Side-chain swaps in a minibinder against a DUF3572 protein

The target is a DUF3572 domain-containing protein from Alphaproteobacteria.

Target sequence: MLGGNGKSMTVEKAEEIATEALLHLTRDPDQVGRFLAVSGIGPESIRTAASEPGFLAGVLEFLMTDEALLLAYCENAGVRPTMIAAARFVLAGDPADHV

Starting binder sequence: PSLAEKEENARKLAKLIEELEAVGEIDLESFKEYVDQFNELFIAAFPTRKIRRAAEEISENIAKIFEYDPQLGKFVLLVAAYSLLFVMERNIAR

Co-folded model of the target and the binder:
């Protein structure tokens, strides 16, 4: 009995959006490189960082700090910016995983 | 997908990660094979029309990153694969 009676954001949908957004960054090597640099992700930390629940939320946060990139992704993916914000909140809002 | 299919896809992705981490320097052709395997698993995890349409472009983009900077290309693919594996394993555990 999830919130399926309305159009609520599920964890599965949020994960799909965030994973697609991560791969959208690959359209521009400078953007994907900038994301990795800002996130502090290097070869020694990749398994830990990329396996954390907060990682996918971090992808959406990066997207949301760059209006042109956010709007380009939303138009390309058929997703509204409010859905990006909702997905980030769902991925960051798990009380067990939120510090 | 059935539970058995989800488990097999997660095993395939985990094996892909292990192989990619174990290889040293590889050529573009070998790297593209890893990217193709990743994209098939990505589509299996998110079987939407958007993902199917985007998969070939994503493969080409990651391959182009590898062409300019092989370390970055390999690193980007590993990040994506670990992220997808985390998602797959959560979906199985539910």
């Amino acid at each position: 009995m999830l919130g399926g009676n309305g159009k609520s954001m599920t964890v599965e949908k949020a994960e799909e959006i965030a994973t697609e957004a991560l791969l959208h960054l690959t359209r521009d090597p400078d953007q994907v490189g900038r994301f990795l640099a800002v996130s502090g992700i290097g070869p020694e930390s990749i398994r830990t960082a990329a396996s954390e629940p907060g990682f996918l939320a971090g992808v959406l946060e990066f997207l949301m700090t760059d209006e042109a990139l956010l709007l380009a992704y939303c138009e390309n993916a058929g997703v509204r910016p409010t859905m990006i914000a909702a997905a980030r909140f769902v991925l960051a809002g798990d009380p067990a995983d939120h510090v | 997908p059935s539970l058995a299919e989800k488990e097999e896809n997660a095993r395939k992705l985990a094996k892909l990660i292990e192989e990619l981490e174990a290889v040293g320097e590889i050529d573009l052709e070998s790297f593209k094979e890893y990217v193709d395997q990743f994209n098939e698993l990505f589509i299996a995890a998110f079987p939407t029309r958007k993902i199917r349409r985007a998969a070939e472009e994503i493969s080409e983009n990651i391959a182009k990153i590898f062409e300019y900077d092989p370390q970055l290309g390999k690193f980007v693919l590993l990040v994506a694969a670990y992220s997808l594996l985390f998602v797959m394993e959560r979906n199985i555990a539910r």

All structures and binding outcomes here are computational estimates, and none has been measured.

How does K50R affect the binder compared with the starting design? This candidate is predicted to outperform it by a wide margin. On the binder's third helix, K50 forms a salt bridge with target E20 and a hydrogen bond to the backbone of A77. Arginine gives up A77 and stays near the target's positive K13, but pairs with both E16 and E20. Its broad, charged tip probably suits these neighbouring acids. The candidate becomes the template, the best design so far, on which further swaps are made.

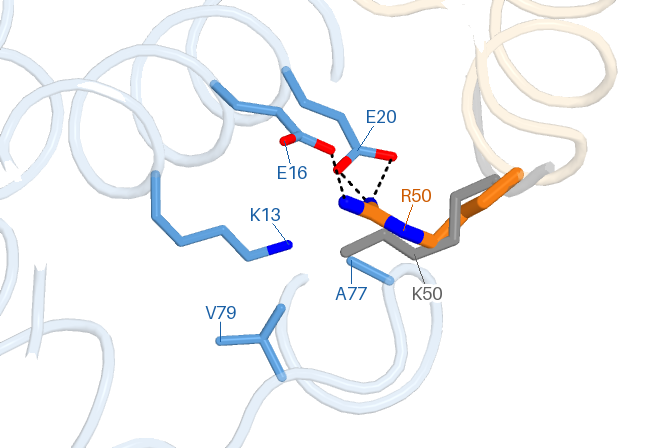
K50R is shown with the old side chain gray, the new one orange, and target K13, E16, E20, A77 and V79 blue. Dashes in these pictures mark polar contacts in a single prediction; the text follows the consensus of the predictions, so the two can differ.

Does N61L favour binding or disfavour it? The prediction disfavours it, so N61 stays. Both side chains rest against target T26 and R27 from the third helix, but with leucine, binder E57 stops packing against R27. A polar amide may suit these polar neighbours better than a hydrocarbon does.

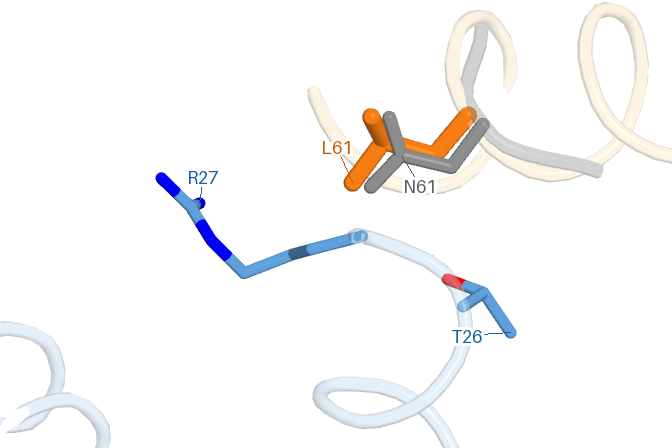
N61L is shown beside target T26 and R27.

After V87M, how well does the binder bind? Far less well, by prediction, and the swap is dropped. On the fourth helix, valine lies against target E15. The methionine candidate cannot be placed reliably on the target, so its contacts offer no explanation.

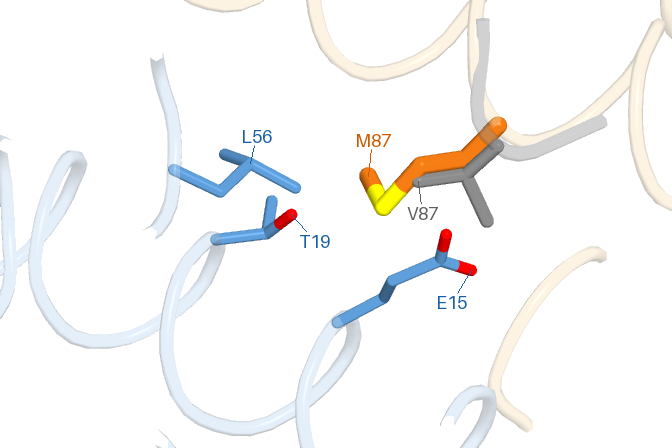
V87M is shown with target E15, T19 and L56.

What does Y82D do to affinity? Predicted affinity decreases, so the template keeps Y82. This fourth-helix tyrosine touches target I46, R47 and A50 and hydrogen-bonds to R47. Aspartate makes a salt bridge with R47 but loses I46 and A50, suggesting that the ring's coverage is worth more than a charge pair.

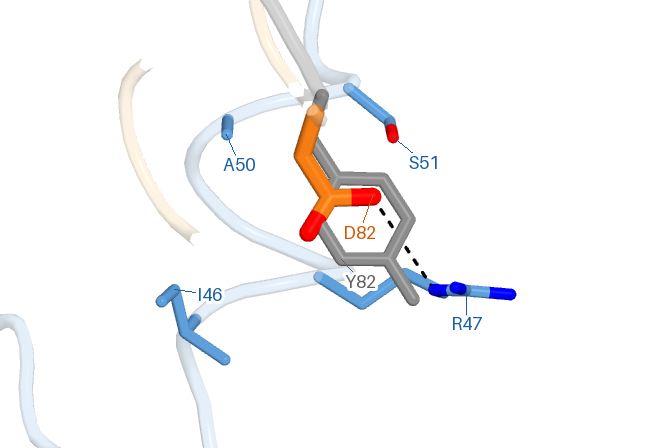
Y82D appears with target I46, R47, A50 and S51.

With A80Y, would the binder hold the target more firmly? No, it is expected to hold less firmly, and alanine stays. From the fourth helix, A80 only grazes target L22 and L23. Tyrosine presses on both, reaches T26 and hydrogen-bonds to the L22 backbone, while binder N61 loses target R27. The ring may crowd a spot better suited to a small residue.

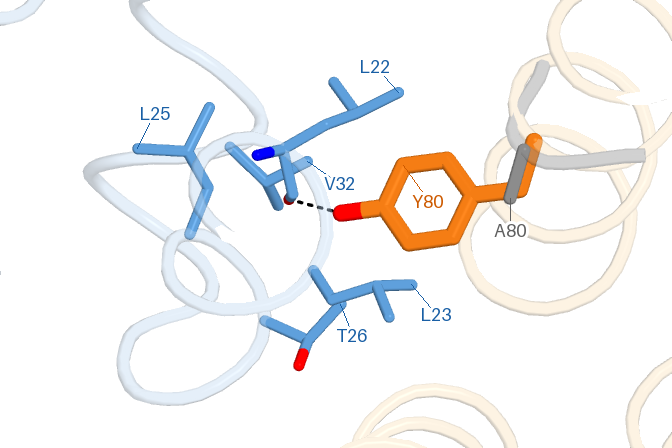
A80Y is shown among target L22, L23, L25, T26 and V32.

Does V87L make the binder less effective? Yes, far less effective in the prediction, so it is set aside. Leucine keeps valine's contact with target E15 and adds L56, while binder E57 no longer packs against target R27. These changes do not readily explain so large a drop.

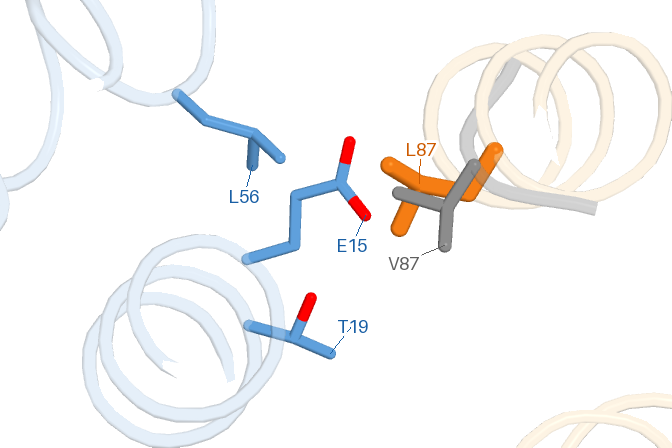
V87L appears beside target E15, T19 and L56.

How does a candidate with I58F compare with the template? It is computed to perform far better and becomes the new template. On the third helix, isoleucine touches target L23, whereas phenylalanine spans L23 and T26. Binder A54 also meets target E20, and binder E57 trades its salt bridge with target R27 for a hydrogen bond to N76. The larger ring probably covers this stretch of target helix more fully.

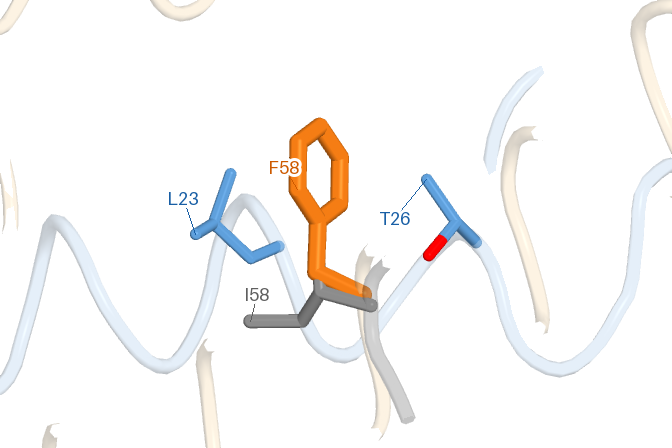
I58F is shown with target L23 and T26.

Does I51Y help binding or hinder it? It is predicted to hinder it, so I51 remains. Both residues contact target E16 and E20 from the third helix. Tyrosine adds a hydrogen bond to E16, but among other shifts, binder R50 loses its salt bridge to that acid. The two may compete for it.

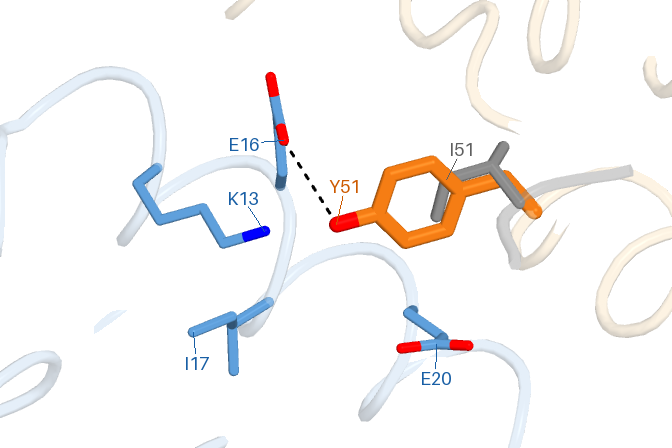
I51Y appears with target K13, E16, I17 and E20.

How well does the binder bind after Y34K? About as well as before, by prediction, and the template is unchanged. Neither residue makes lasting contact with the target from this second-helix position.

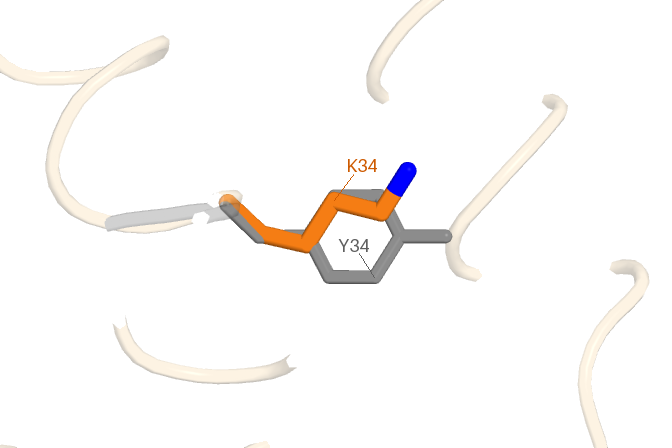
Y34K is shown with no target residue close enough to draw.

What effect does R94L have on affinity? No discernible effect is predicted, so R94 stays. At the binder's tail, neither arginine nor leucine steadily engages the target in this template.

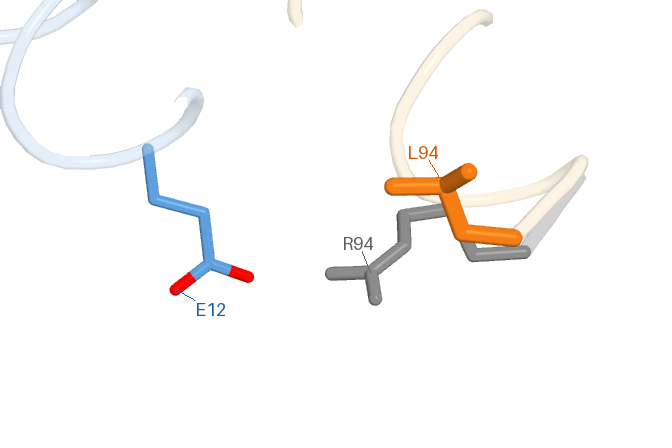
R94L is shown with target E12.

Would F86G give the binder a firmer hold? Yes, the modelled hold is firmer, and this candidate becomes the template. On the fourth helix, phenylalanine lies across target S51, E52 and P53, while glycine merely brushes S51. Binder R90 now hydrogen-bonds to the S51 backbone and rests on P53, and binder R53 bonds to the backbone of target N76. Removing the ring may make room for R90 to settle against the target.

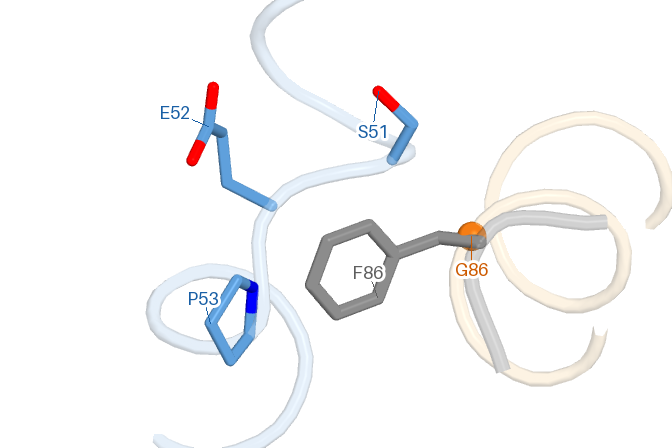
F86G appears beside target S51, E52 and P53.

Does F42Y leave the binder less effective? No, it is predicted to be about equally effective, and F42 is kept. Either ring sits against target T19 and L23 from the second helix, so the hydroxyl seems to add little.

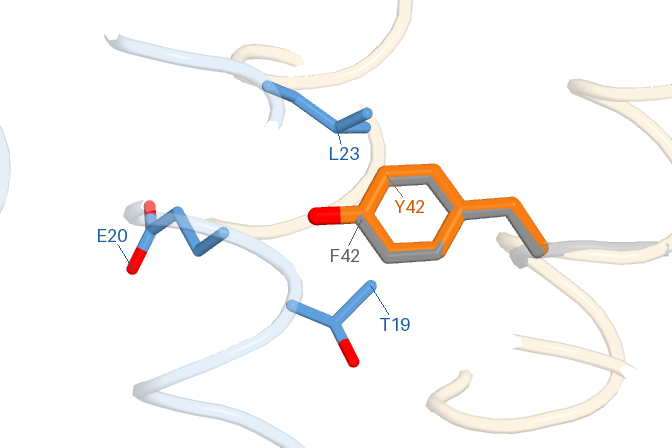
F42Y is shown with target T19, E20 and L23.

How does D36S fare against the template? It is expected to roughly match it and is not carried forward. Neither aspartate nor serine holds a stable target contact here on the second helix, which may be why the lost charge matters little.

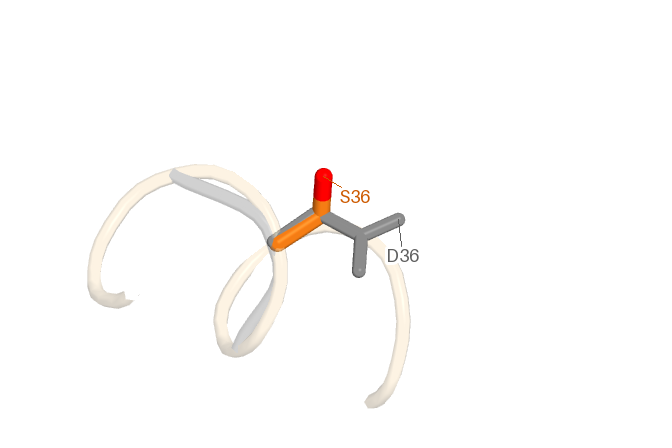
D36S is shown with no target residue in drawing range.

Does F75D favour or disfavour binding? Neither, the prediction suggests, and F75 stays. This fourth-helix ring touches target L36, I41, G42, P43 and I46, of which aspartate keeps only I46. Binder V79 and Y82 pick up target L22 and A50 respectively, while binder R90 loses its hydrogen bond. The new packing may compensate, but the contacts do not fully explain the tolerance.

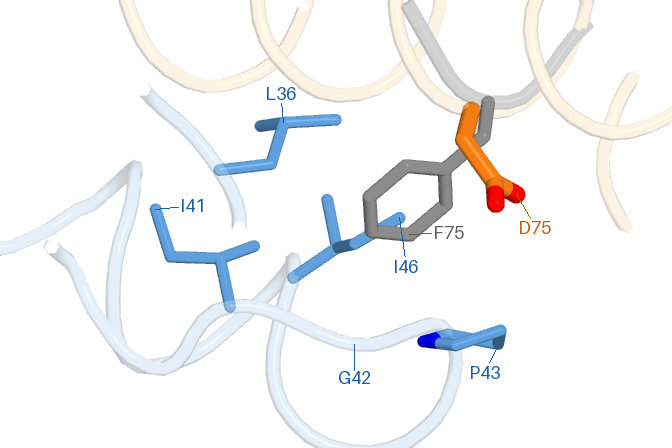
F75D appears among target L36, I41, G42, P43 and I46.

After I65G, how well does the binder hold on? About as well as before, as modelled, so the template stands. Isoleucine on the third helix meets target T26 and P29, while glycine scarcely reaches P29. That packing appears dispensable.

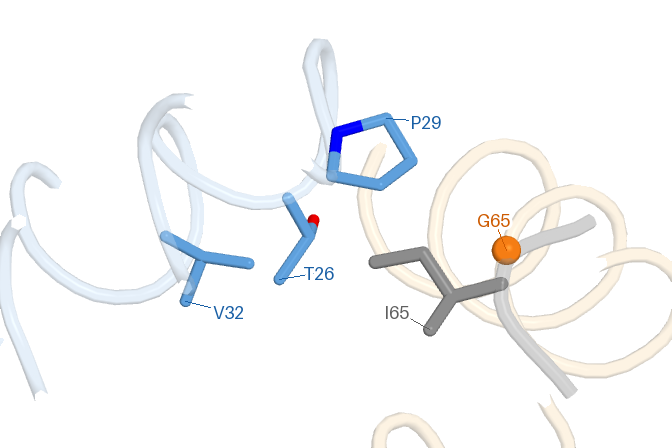
I65G is shown with target T26, P29 and V32.

How does V87Y affect affinity? Computed affinity shows no clear change, and valine is retained. Tyrosine keeps the contact with target E15, while binder F46 gains target T19 and binder R94 loses target V11. Size alone therefore cannot explain the methionine and leucine results, although those swaps were made before I58F+F86G entered the template.

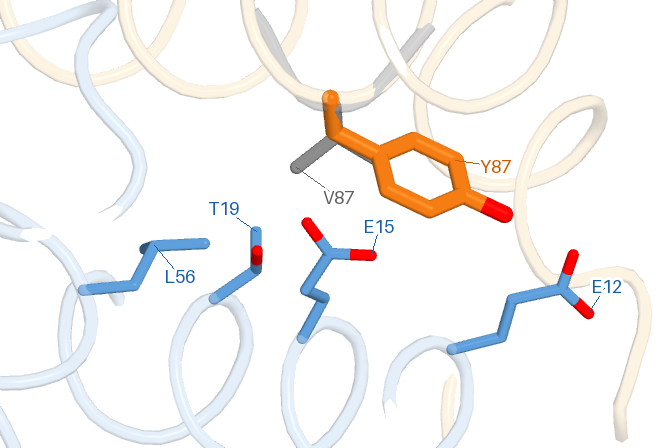
V87Y appears with target E12, E15, T19 and L56.

Would the binder grip more firmly with F42Q? No, the predicted grip is about the same, and the swap is left out. Glutamine only skims target T19 and L23, where the ring made full contact, and binder F38, A54 and E57 also lose contacts. New packing by binder F46 on target T19, and by binder T48 and R50 on target E16, may offset this.

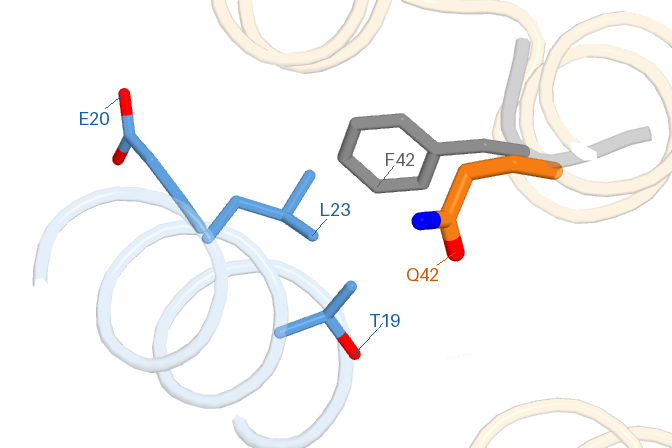
F42Q is shown beside target T19, E20 and L23.

Does F75M make the binder less effective? No, it is modelled as about equally effective, and the template keeps F75. Flexible, nonpolar methionine covers the same target residues as the ring, L36, I41, G42, P43 and I46, and binder L78 also reaches I46.

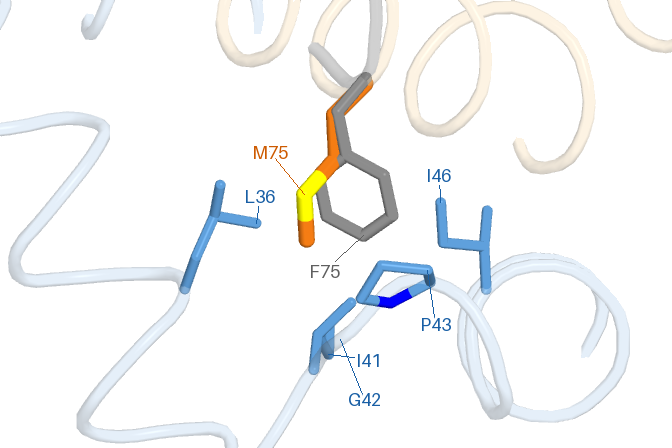
F75M is shown among target L36, I41, G42, P43 and I46.

How does N61V compare with the template? It is predicted to fall far short, so asparagine stays. Valine still touches target T26 and R27, and binder E57 even regains its salt bridge with R27. As with leucine, lost polarity may be the cost, perhaps compounded by valine's poor fit in helices.

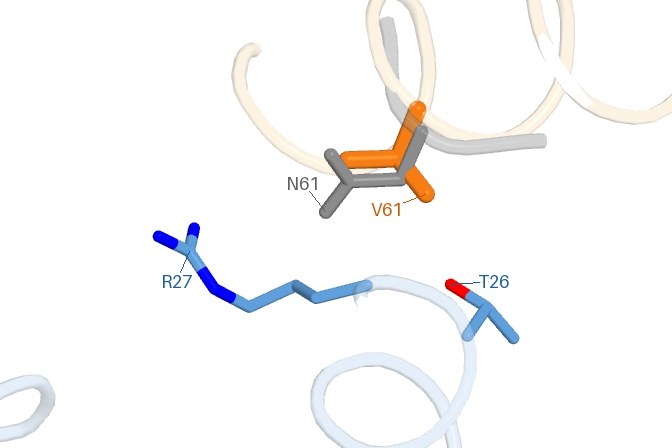
N61V appears beside target T26 and R27.

The best design overall carries K50R+I58F+F86G. It is predicted to bind far better than the start, and its interface is modelled with confidence.

Final binder sequence: PSLAEKEENARKLAKLIEELEAVGEIDLESFKEYVDQFNELFIAAFPTRRIRRAAEEFSENIAKIFEYDPQLGKFVLLVAAYSLLGVMERNIAR

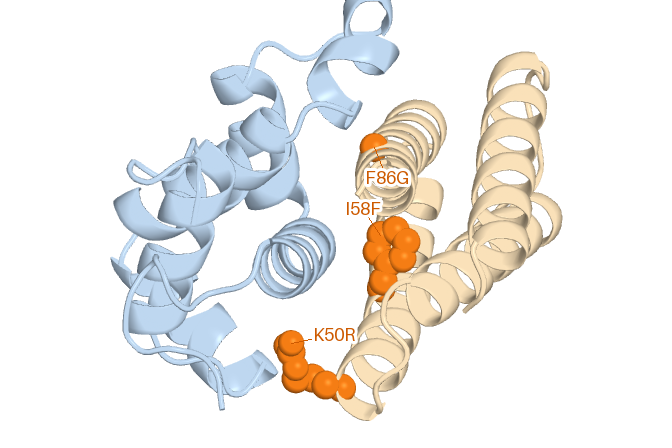
The whole final complex shows the target in pale blue and the binder in pale orange, with K50R+I58F+F86G as orange spheres.

What does this target want from a binder? The predictions favour a third helix matched to the target helix running from E16 to R27. That means arginine at binder position 50 to pair with target E16 and E20, phenylalanine at 58 to cover target L23 and T26, and polar asparagine at 61 beside target T26 and R27. On the binder's fourth helix, they favour small alanine at 80, tyrosine at 82 against target I46 and R47, and glycine at 86, which seems to give binder R90 room. Valine suits position 87, with tyrosine tolerated in the final template.

The predictions argue against leucine or valine at binder position 61, tyrosine at 51 or 80, aspartate at 82 and, at least in the earlier template, methionine or leucine at 87. Binder positions 42, 65 and 75 touch the target yet tolerate the single swaps tried, so contact alone is a poor guide to which side chains carry the predicted binding.